Design review of a minibinder against the chemotaxis protein CheW

The target was the chemotaxis protein CheW from Bacillota.

Target sequence: MRGRYLTFIVDKQTFGIPIADVVQIVGVQEITEIPELPNYAKGVINLRGSIIPLIDMRIRFHKEEIPYNDRTCIIVTDIGSRSIGLIVEAVDEVTTISDEEISPPPVVSEDYTNKFLTGIGLVNEKIILLIDTRKILLSSDIEKFNEI

Starting binder sequence: QRRKKISLLRQFFLQLQVALVKQGRESKEFDESLEEIKKRKDASVEEIAEGIKEVFKKIGFDDYVRSALERFVNSFEDDEAKNFLEEILERILQ

Folding the sequences together gives this model.
């Protein structure tokens, strides 16, 4: 699994997470809203008895919300402390990215995206923004998620 | 309609690919075969299922991959999507 990534699309950008962190891909299903969660958390779903919080990745990346459609997917992801579901506009591919193809993320004080990047992959002229899954939930919001 | 089916197939193939990678059972030949199937705009359900079955004949099929595909298909609440993916899975399992 080392060097293997699942890529996905949010607002015309390609992101990648390590396959080791992927639990399962599921389709969009009815979401139970939880009022106390941050606005980037759309609610929860019940996946085989586990309550999985869902994160809208457009909202998390400070993009305008769009309606879900038949390309929309949920990537169930292990973030170390729990599993969460990432709502993405589309899944893209499984790809290998070698260490030589990864550059450090840019340092930008106002860019929230850079705070959870592990690197920038460049594969066949395609840019892939690599995410640290442990940083998808904002640290200031962790207590809210612990209550569910 | 046809665009929806293409999108569902891409998701199905990715779930399959993820399951194989997690088991250490991926291969370059398998990845290439899947990409060729994904590119066929006019492929019927039968042609898609047969292509996937040919790949499984080469690499073997097991309960982990089967369960992962079943969970993916069963995750859909939309009857049209679920029925389409169930048909593909059933033909693969024949």
């Amino acid at each position: 699994m080392r060097g293997r990534y699942l890529t996905f699309i949010v607002d015309k950008q390609t992101f990648g997470i390590p396959i080791a962190d992927v639990v399962q891909i599921v389709g969009v299903q009815e979401i139970t809203e939880i009022p106390e969660l941050p606005n980037y958390a759309k609610g929860v779903i019940n996946l085989r008895g586990s309550i999985i919080p869902l994160i809208d990745m457009r909202i998390r990346f400070h993009k305008e919300e769009i309606p879900y459609n038949d390309r929309t997917c949920i990537i169930v992801t292990d973030i170390g402390s729990r599993s969460i579901g990432l709502i993405v506009e589309a899944v893209d591919e499984v790809t290998t990215i070698s260490d030589e193809e990864i550059s450090p993320p840019p340092v930008v004080s106002e860019d929230y995206t850079n705070k959870f990047l592990t690197g920038i992959g460049l594969v066949n002229e395609k840019i892939i923004l690599l995410i640290d899954t442990r940083k998808i939930l904002l640290s200031s919001d962790i207590e809210k998620f612990n209550e569910i | 309609q046809r665009r929806k089916k293409i999108s569902l197939l891409r998701q199905f193939f990715l779930q399959l690919q993820v399951a194989l990678v997690k088991q250490g059972r991926e291969s370059k030949e398998f990845d290439e075969s899947l990409e060729e199937i994904k590119k066929r705009k006019d492929a019927s359900v039968e042609e898609i299922a047969e292509g996937i079955k040919e790949v499984f004949k080469k690499i073997g099929f097991d309960d982990y991959v089967r369960s992962a595909l079943e969970r993916f298909v069963n995750s859909f609440e939309d009857d049209e999507a679920k029925n389409f993916l169930e048909e593909i899975l059933e033909r693969i399992l024949q």

All structures and binding effects described here were computed from models of the complex, and none was measured.

The first mutant, R71K/E77R, left predicted binding about the same. In helix 4 of the binder, R71 had hydrogen-bonded to the target's Q24 and lain against its R48, a like charge. Lysine kept that uneasy pairing and bonded to Q24 through its backbone. In the following loop, R77 gave up the glutamate's hydrogen bond to the target's E30 backbone and hardly reached the surface, so reversing the charge brought no salt bridge. The starting design remained the running best.

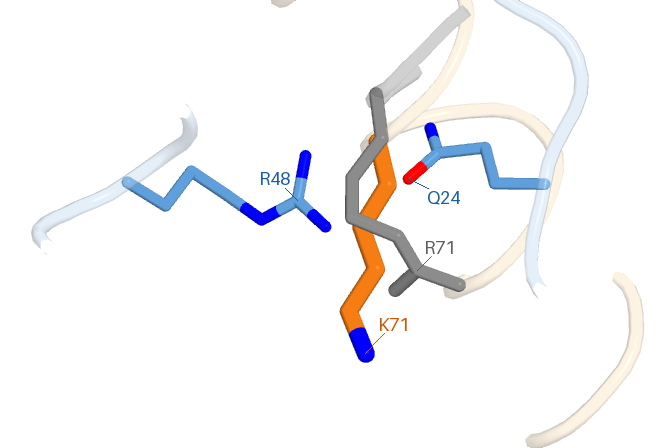
R71K beside the target's Q24 and R48, with the old side chain in gray, the new one in orange and target residues in blue. The close-ups each come from a single predicted structure, whose polar contacts are dashed; a bond that most other predictions lack is treated as absent in the text.

With R3Y/L14K/S75N, the modelled interaction became far weaker, and the binder had no reliable placement. In helix 1, L14 had rested on the target's strand residues V91, D92 and E93, while R3 only grazed the target. S75, in helix 4, had hydrogen-bonded to the target's G27 and Q29. A charge at the greasy position 14 or a bulkier residue at 75 could each have been costly.

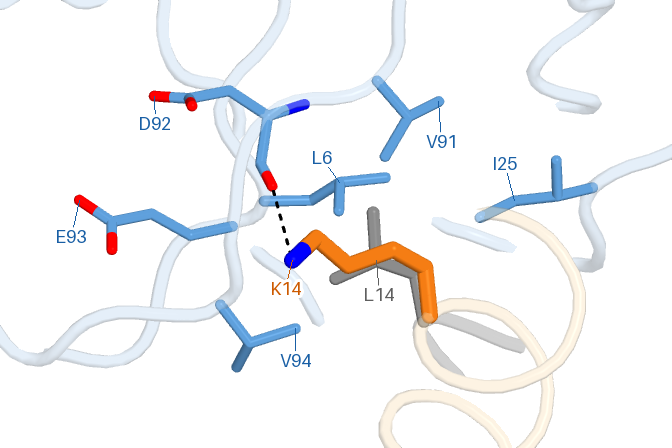
L14K among the target's I25, V91, D92 and E93.

R3Y/S75L was also far inferior by the score. The binder's Y3 found no stable partner. Its L75 lay against the target's V26 and L47, but the hydrogen bonds to G27 and Q29 disappeared, as did two others elsewhere. Added hydrophobic contact apparently could not replace the close polar fit of serine, although R3Y accompanied both changes at 75 and may have shared the blame.

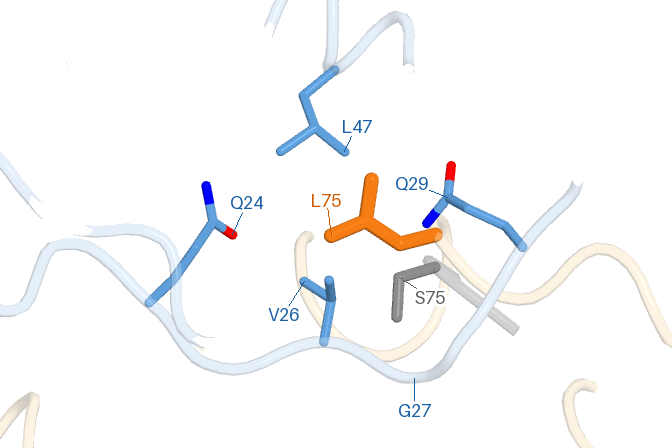
S75L near the target's V26, G27, Q29 and L47.

Predicted binding was much weaker for K4R/R10Q/V18D, which yielded no trustworthy complex. All three positions lay in helix 1, where K4 had touched the target's D70, R10 had formed a salt bridge with its D92, and V18 had sat against its V22. Glutamine could not keep the ion pair, and aspartate put a charge into a nonpolar contact. Either was a plausible cause.

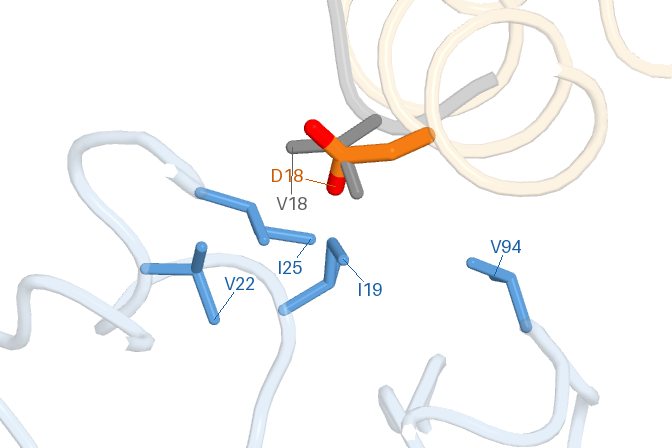
V18D facing the target's I19, V22 and I25.

R71A/F76Y scored about level with the running best and was not kept. The binder's A71 still touched the target's R48, losing both the hydrogen bond to Q24 and the repulsion between arginines. In the binder's loop, Y76 covered the target's G27 just as phenylalanine had. Arginine at 71 thus looked dispensable, perhaps because its bond and its unfavorable charge roughly cancelled.

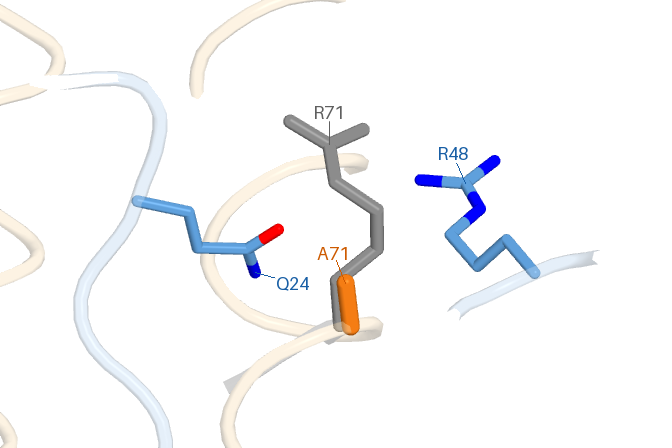
R71A next to the target's Q24 and R48.

The modelled interaction weakened sharply with S7D/K22Y/F76T, and no dependable pose emerged. The binder's S7 had hydrogen-bonded to the backbone of the target's D70, so aspartate there would bring two acids together. K22, further along helix 1, had bonded to the backbone of the target's I19 and V22, an arrangement that suits a flexible amine better than a rigid ring. F76T also removed the ring over the target's G27. The three effects could not be separated.

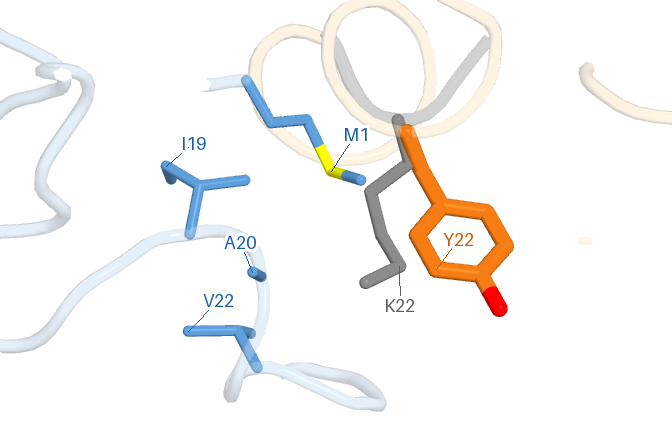
K22Y, laid onto the earlier design's pose, with the target's M1, I19, A20 and V22.

A68D/E77Q gave weaker predicted binding. The binder's Q77 kept the contact with the target's Q29 and the bond to its E30 backbone while shedding a like charge, which looked harmless. In helix 4, A68 had just brushed the target's Q24, and D68 made no lasting contact. However, the binder's R71 let go of Q24 and its S75 lost the bond to G27, suggesting that this helix sat less well.

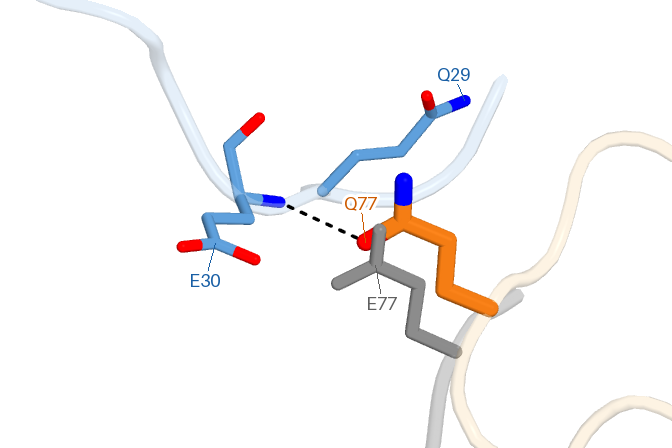
E77Q alongside the target's Q29 and E30.

K4N/L14K/A68T fell far below the running best by the score. The binder's K14 still touched the target's V91 and bonded to the D92 backbone, but formed no salt bridge to offset placing a charge beside nonpolar groups. N4 largely withdrew from the target's D70, and T68 found no partner. The binder also lost bonds to the target's R4, Q24 and G27. Lysine at 14 had now appeared in two large losses, making it a likely contributor.

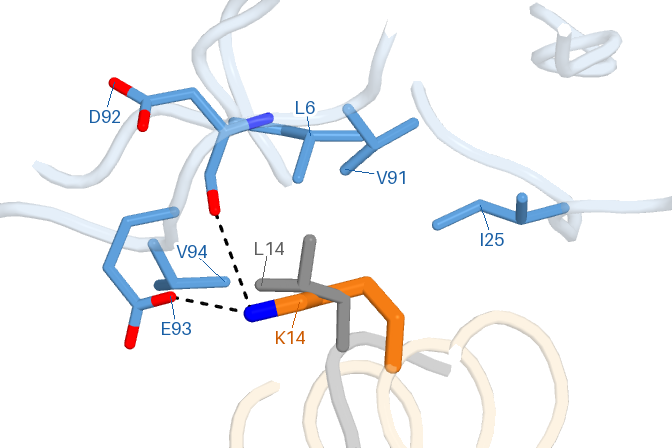
L14K with the target's I25, V91, D92 and E93.

For K4N/Q11D, the modelled interaction was weaker. In helix 1, Q11 had hydrogen-bonded to the target's D70 backbone and touched its C73. Aspartate traded these for a salt bridge with the target's R71 and contact with V91, while the binder's N4 again scarcely reached D70. The new ion pair evidently did not cover the losses, possibly because aspartate cannot donate a hydrogen bond to a backbone carbonyl.

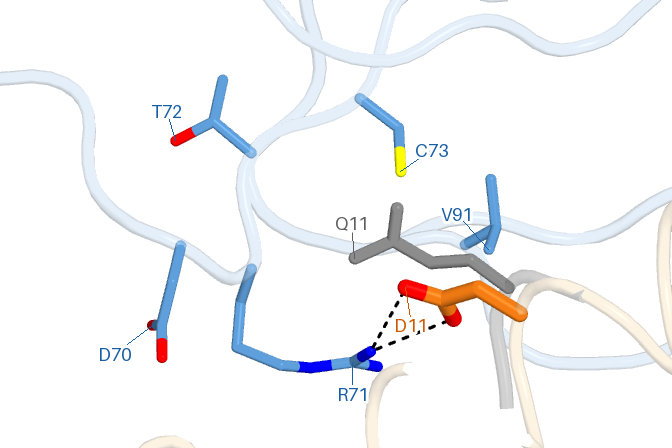
Q11D near the target's D70, R71, C73 and V91.

Q11R/E26K/D31Y made predicted binding far weaker and left the pose uncertain. The binder's E26, in a loop, and D31, in helix 2, had both formed salt bridges with the target's R4. The mutant removed both acids and put a positive charge in place of one. Arginine may also have been too bulky for the site that the binder's Q11 had occupied by the target's D70 and C73.

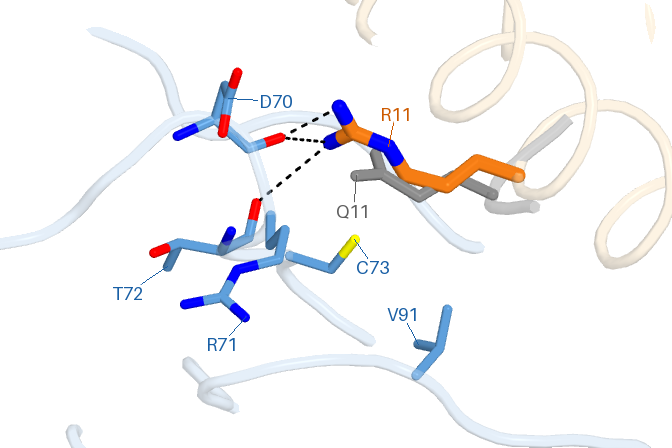
Q11R beside the target's D70, R71, T72 and C73.

With L14I/V18I, the modelled interaction got stronger. Where the binder's L14 had lain along the target's V91, D92 and E93, isoleucine touched V91 and I25. The binder's I18 kept the contact with V22 using a slightly larger side chain, and its Q15 settled against I25, although its R71 lost hold of Q24. The pair probably fitted the hydrophobic patch more closely, with neither change tested alone. This mutant became the running best.

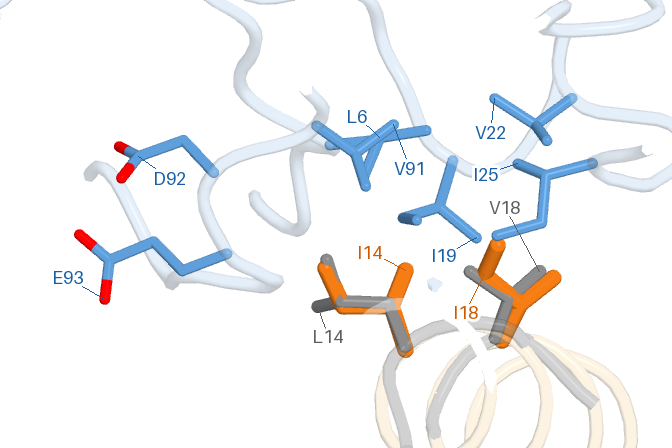
L14I and V18I against the target's I19, V22, I25 and V91.

I14R/E77M was far inferior to that design by the score. The binder's R14 reached the target's V91 and E93 and bonded to the D92 backbone, but both it and the binder's Q15 lost their packing against I25. M77 kept contact with the target's Q29 without the hydrogen bond to E30. New contacts from the binder's I18 to the target's L6, I19 and I25 did not compensate. As with lysine, position 14 seemed a poor place for a charge, despite the acids nearby.

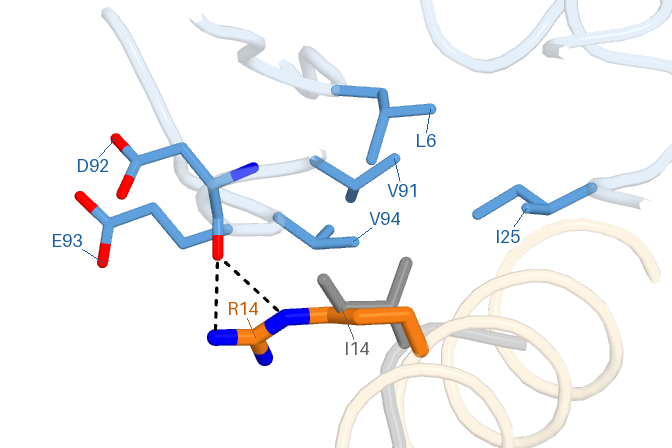
I14R among the target's I25, V91, D92 and E93.

Predicted binding was stronger with Q17E/R71I. The binder's I71 lay against the target's Q24 and R48 without the former charge repulsion. Around it, the binder's Q15 and the backbone of its A68 gained hydrogen bonds to Q24. Since alanine had also removed the charge in a mutant that showed no gain, the extra packing of isoleucine may have mattered. In helix 1, E17 touched the target's V94 as glutamine had, so the contacts left its share unexplained. Both changes joined the running best.

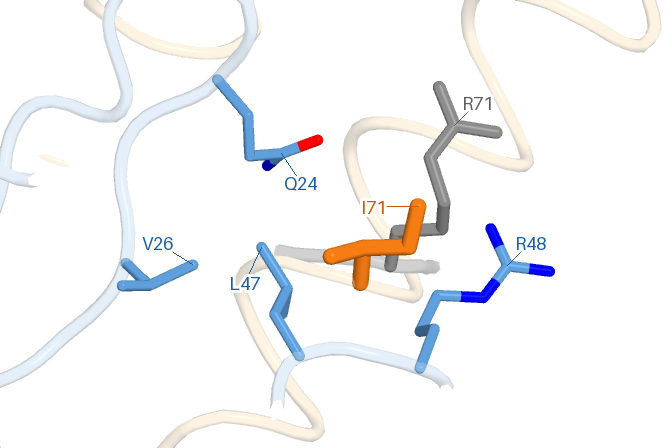
R71I with the target's Q24, V26, L47 and R48.

Q11K/S27T/S33L proved superior by the score. The binder's K11 kept the bond to the target's D70 backbone, added one to the T72 backbone, and lay along the target's R71 and C73. A lysine amine on its slender chain is well suited to reaching several carbonyls. In the binder's loop, T27 gained a hydrogen bond to the target's R4, where serine had made no steady contact. Position 33 in helix 2 stayed away from the target. The new bonds offered a likely explanation, and all three changes were carried forward.

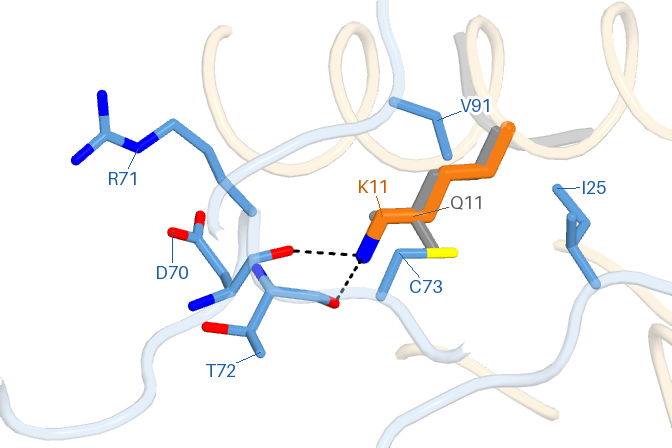
Q11K beside the target's D70, R71, T72 and C73.

I14N/F72R weakened the modelled interaction greatly, with no credible pose. The binder's I14 and, from helix 4, its F72 had both pressed on the target's I25. Making one polar and the other charged presumably stripped that residue of much of its nonpolar cover.

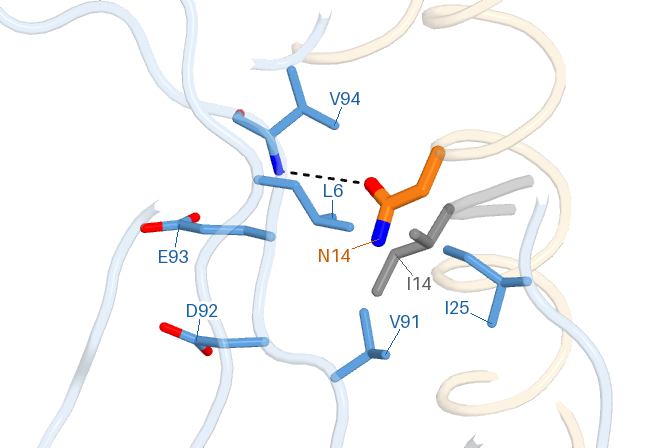
I14N near the target's I25, V91 and E93.

Predicted binding was far weaker for K11R/I18Y/F72M, and the binder could not be placed with confidence. Arginine kept the charge at 11 but had a broader tip than the lysine that bonded to the target's D70 and T72. Tyrosine may have overfilled the space where I18 met the target's I19 and V22, while methionine removed the ring from its I25. Shape seemed to matter as well as chemical class.

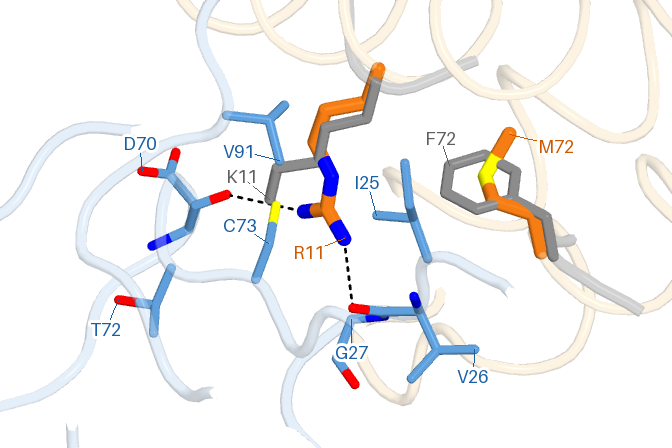
K11R and F72M with the target's I25, D70, T72 and C73.

I14S/Q15E/F72L came out far inferior by the score, again without a settled pose. All three binder positions had touched the target's I25. Serine removed most of the nonpolar bulk at 14, and leucine offered less surface than phenylalanine at 72. Q15 had hydrogen-bonded to the target's Q24 and the I25 backbone, and glutamate lacked the amide donor that probably supported those bonds.

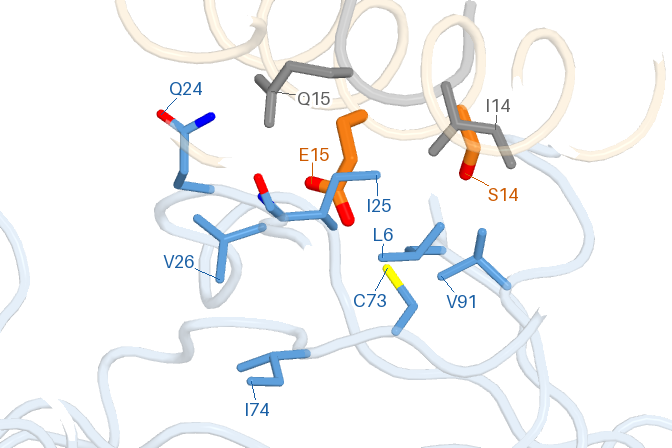
I14S and Q15E, laid onto the earlier design's pose, near the target's Q24, I25 and V91.

With I18P/F72L/E77S, the modelled interaction was much weaker and no convincing complex formed. Proline probably distorted helix 1 where it met the target's I19 and V22. The binder also lost the ring at 72, and serine at 77 was likely too short to keep the glutamate's contacts with the target's Q29 and E30.

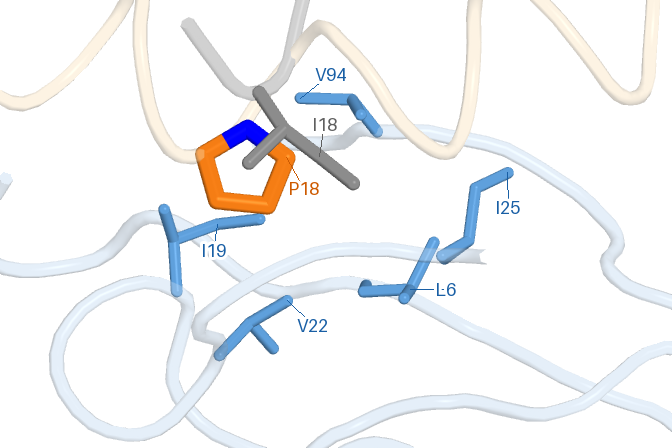
I18P, laid onto the earlier design's pose, by the target's I19, V22 and I25.

The best design overall carried Q11K/L14I/Q17E/V18I/S27T/S33L/R71I. Its predicted binding was far stronger than that of the starting design, and its interface was modelled with confidence.

Final binder sequence: QRRKKISLLRKFFIQLEIALVKQGRETKEFDELLEEIKKRKDASVEEIAEGIKEVFKKIGFDDYVRSALEIFVNSFEDDEAKNFLEEILERILQ

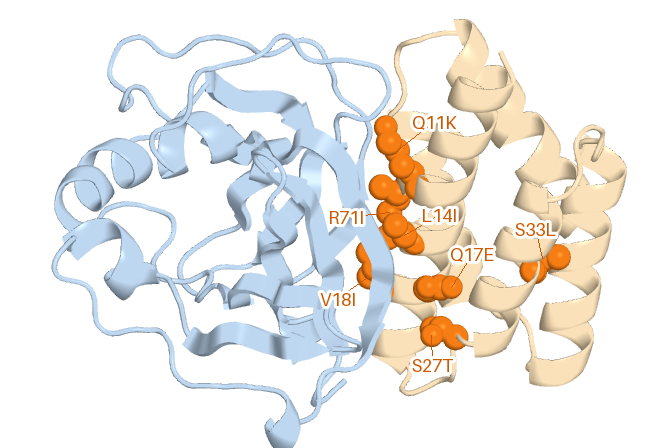
The final complex, with the target in pale blue, the binder in pale orange and side chains that differ from the start as orange spheres.

The predictions favored a binder that covered the target's I19, V22, I25 and V91 with well-fitted nonpolar side chains: isoleucine at binder positions 14 and 18, and phenylalanine at 72. Uncharged isoleucine at 71 suited the target's Q24 and R48. Around this core, the favored design hydrogen-bonded to the target's backbone through S7, R10, K11, Q15, K22, S75 and E77, with T27 reaching the target's R4. Tyrosine appeared to be tolerated at binder position 76.

The predictions disfavored charged or polar residues at binder position 14, aspartate, tyrosine or proline at 18, and aspartate or arginine at 11. They also went against mutants that replaced F72, enlarged S75 or removed both acids facing the target's R4. Every mutant combined changes, so these preferences are inferences, firmest at position 14, where the pattern recurred most often.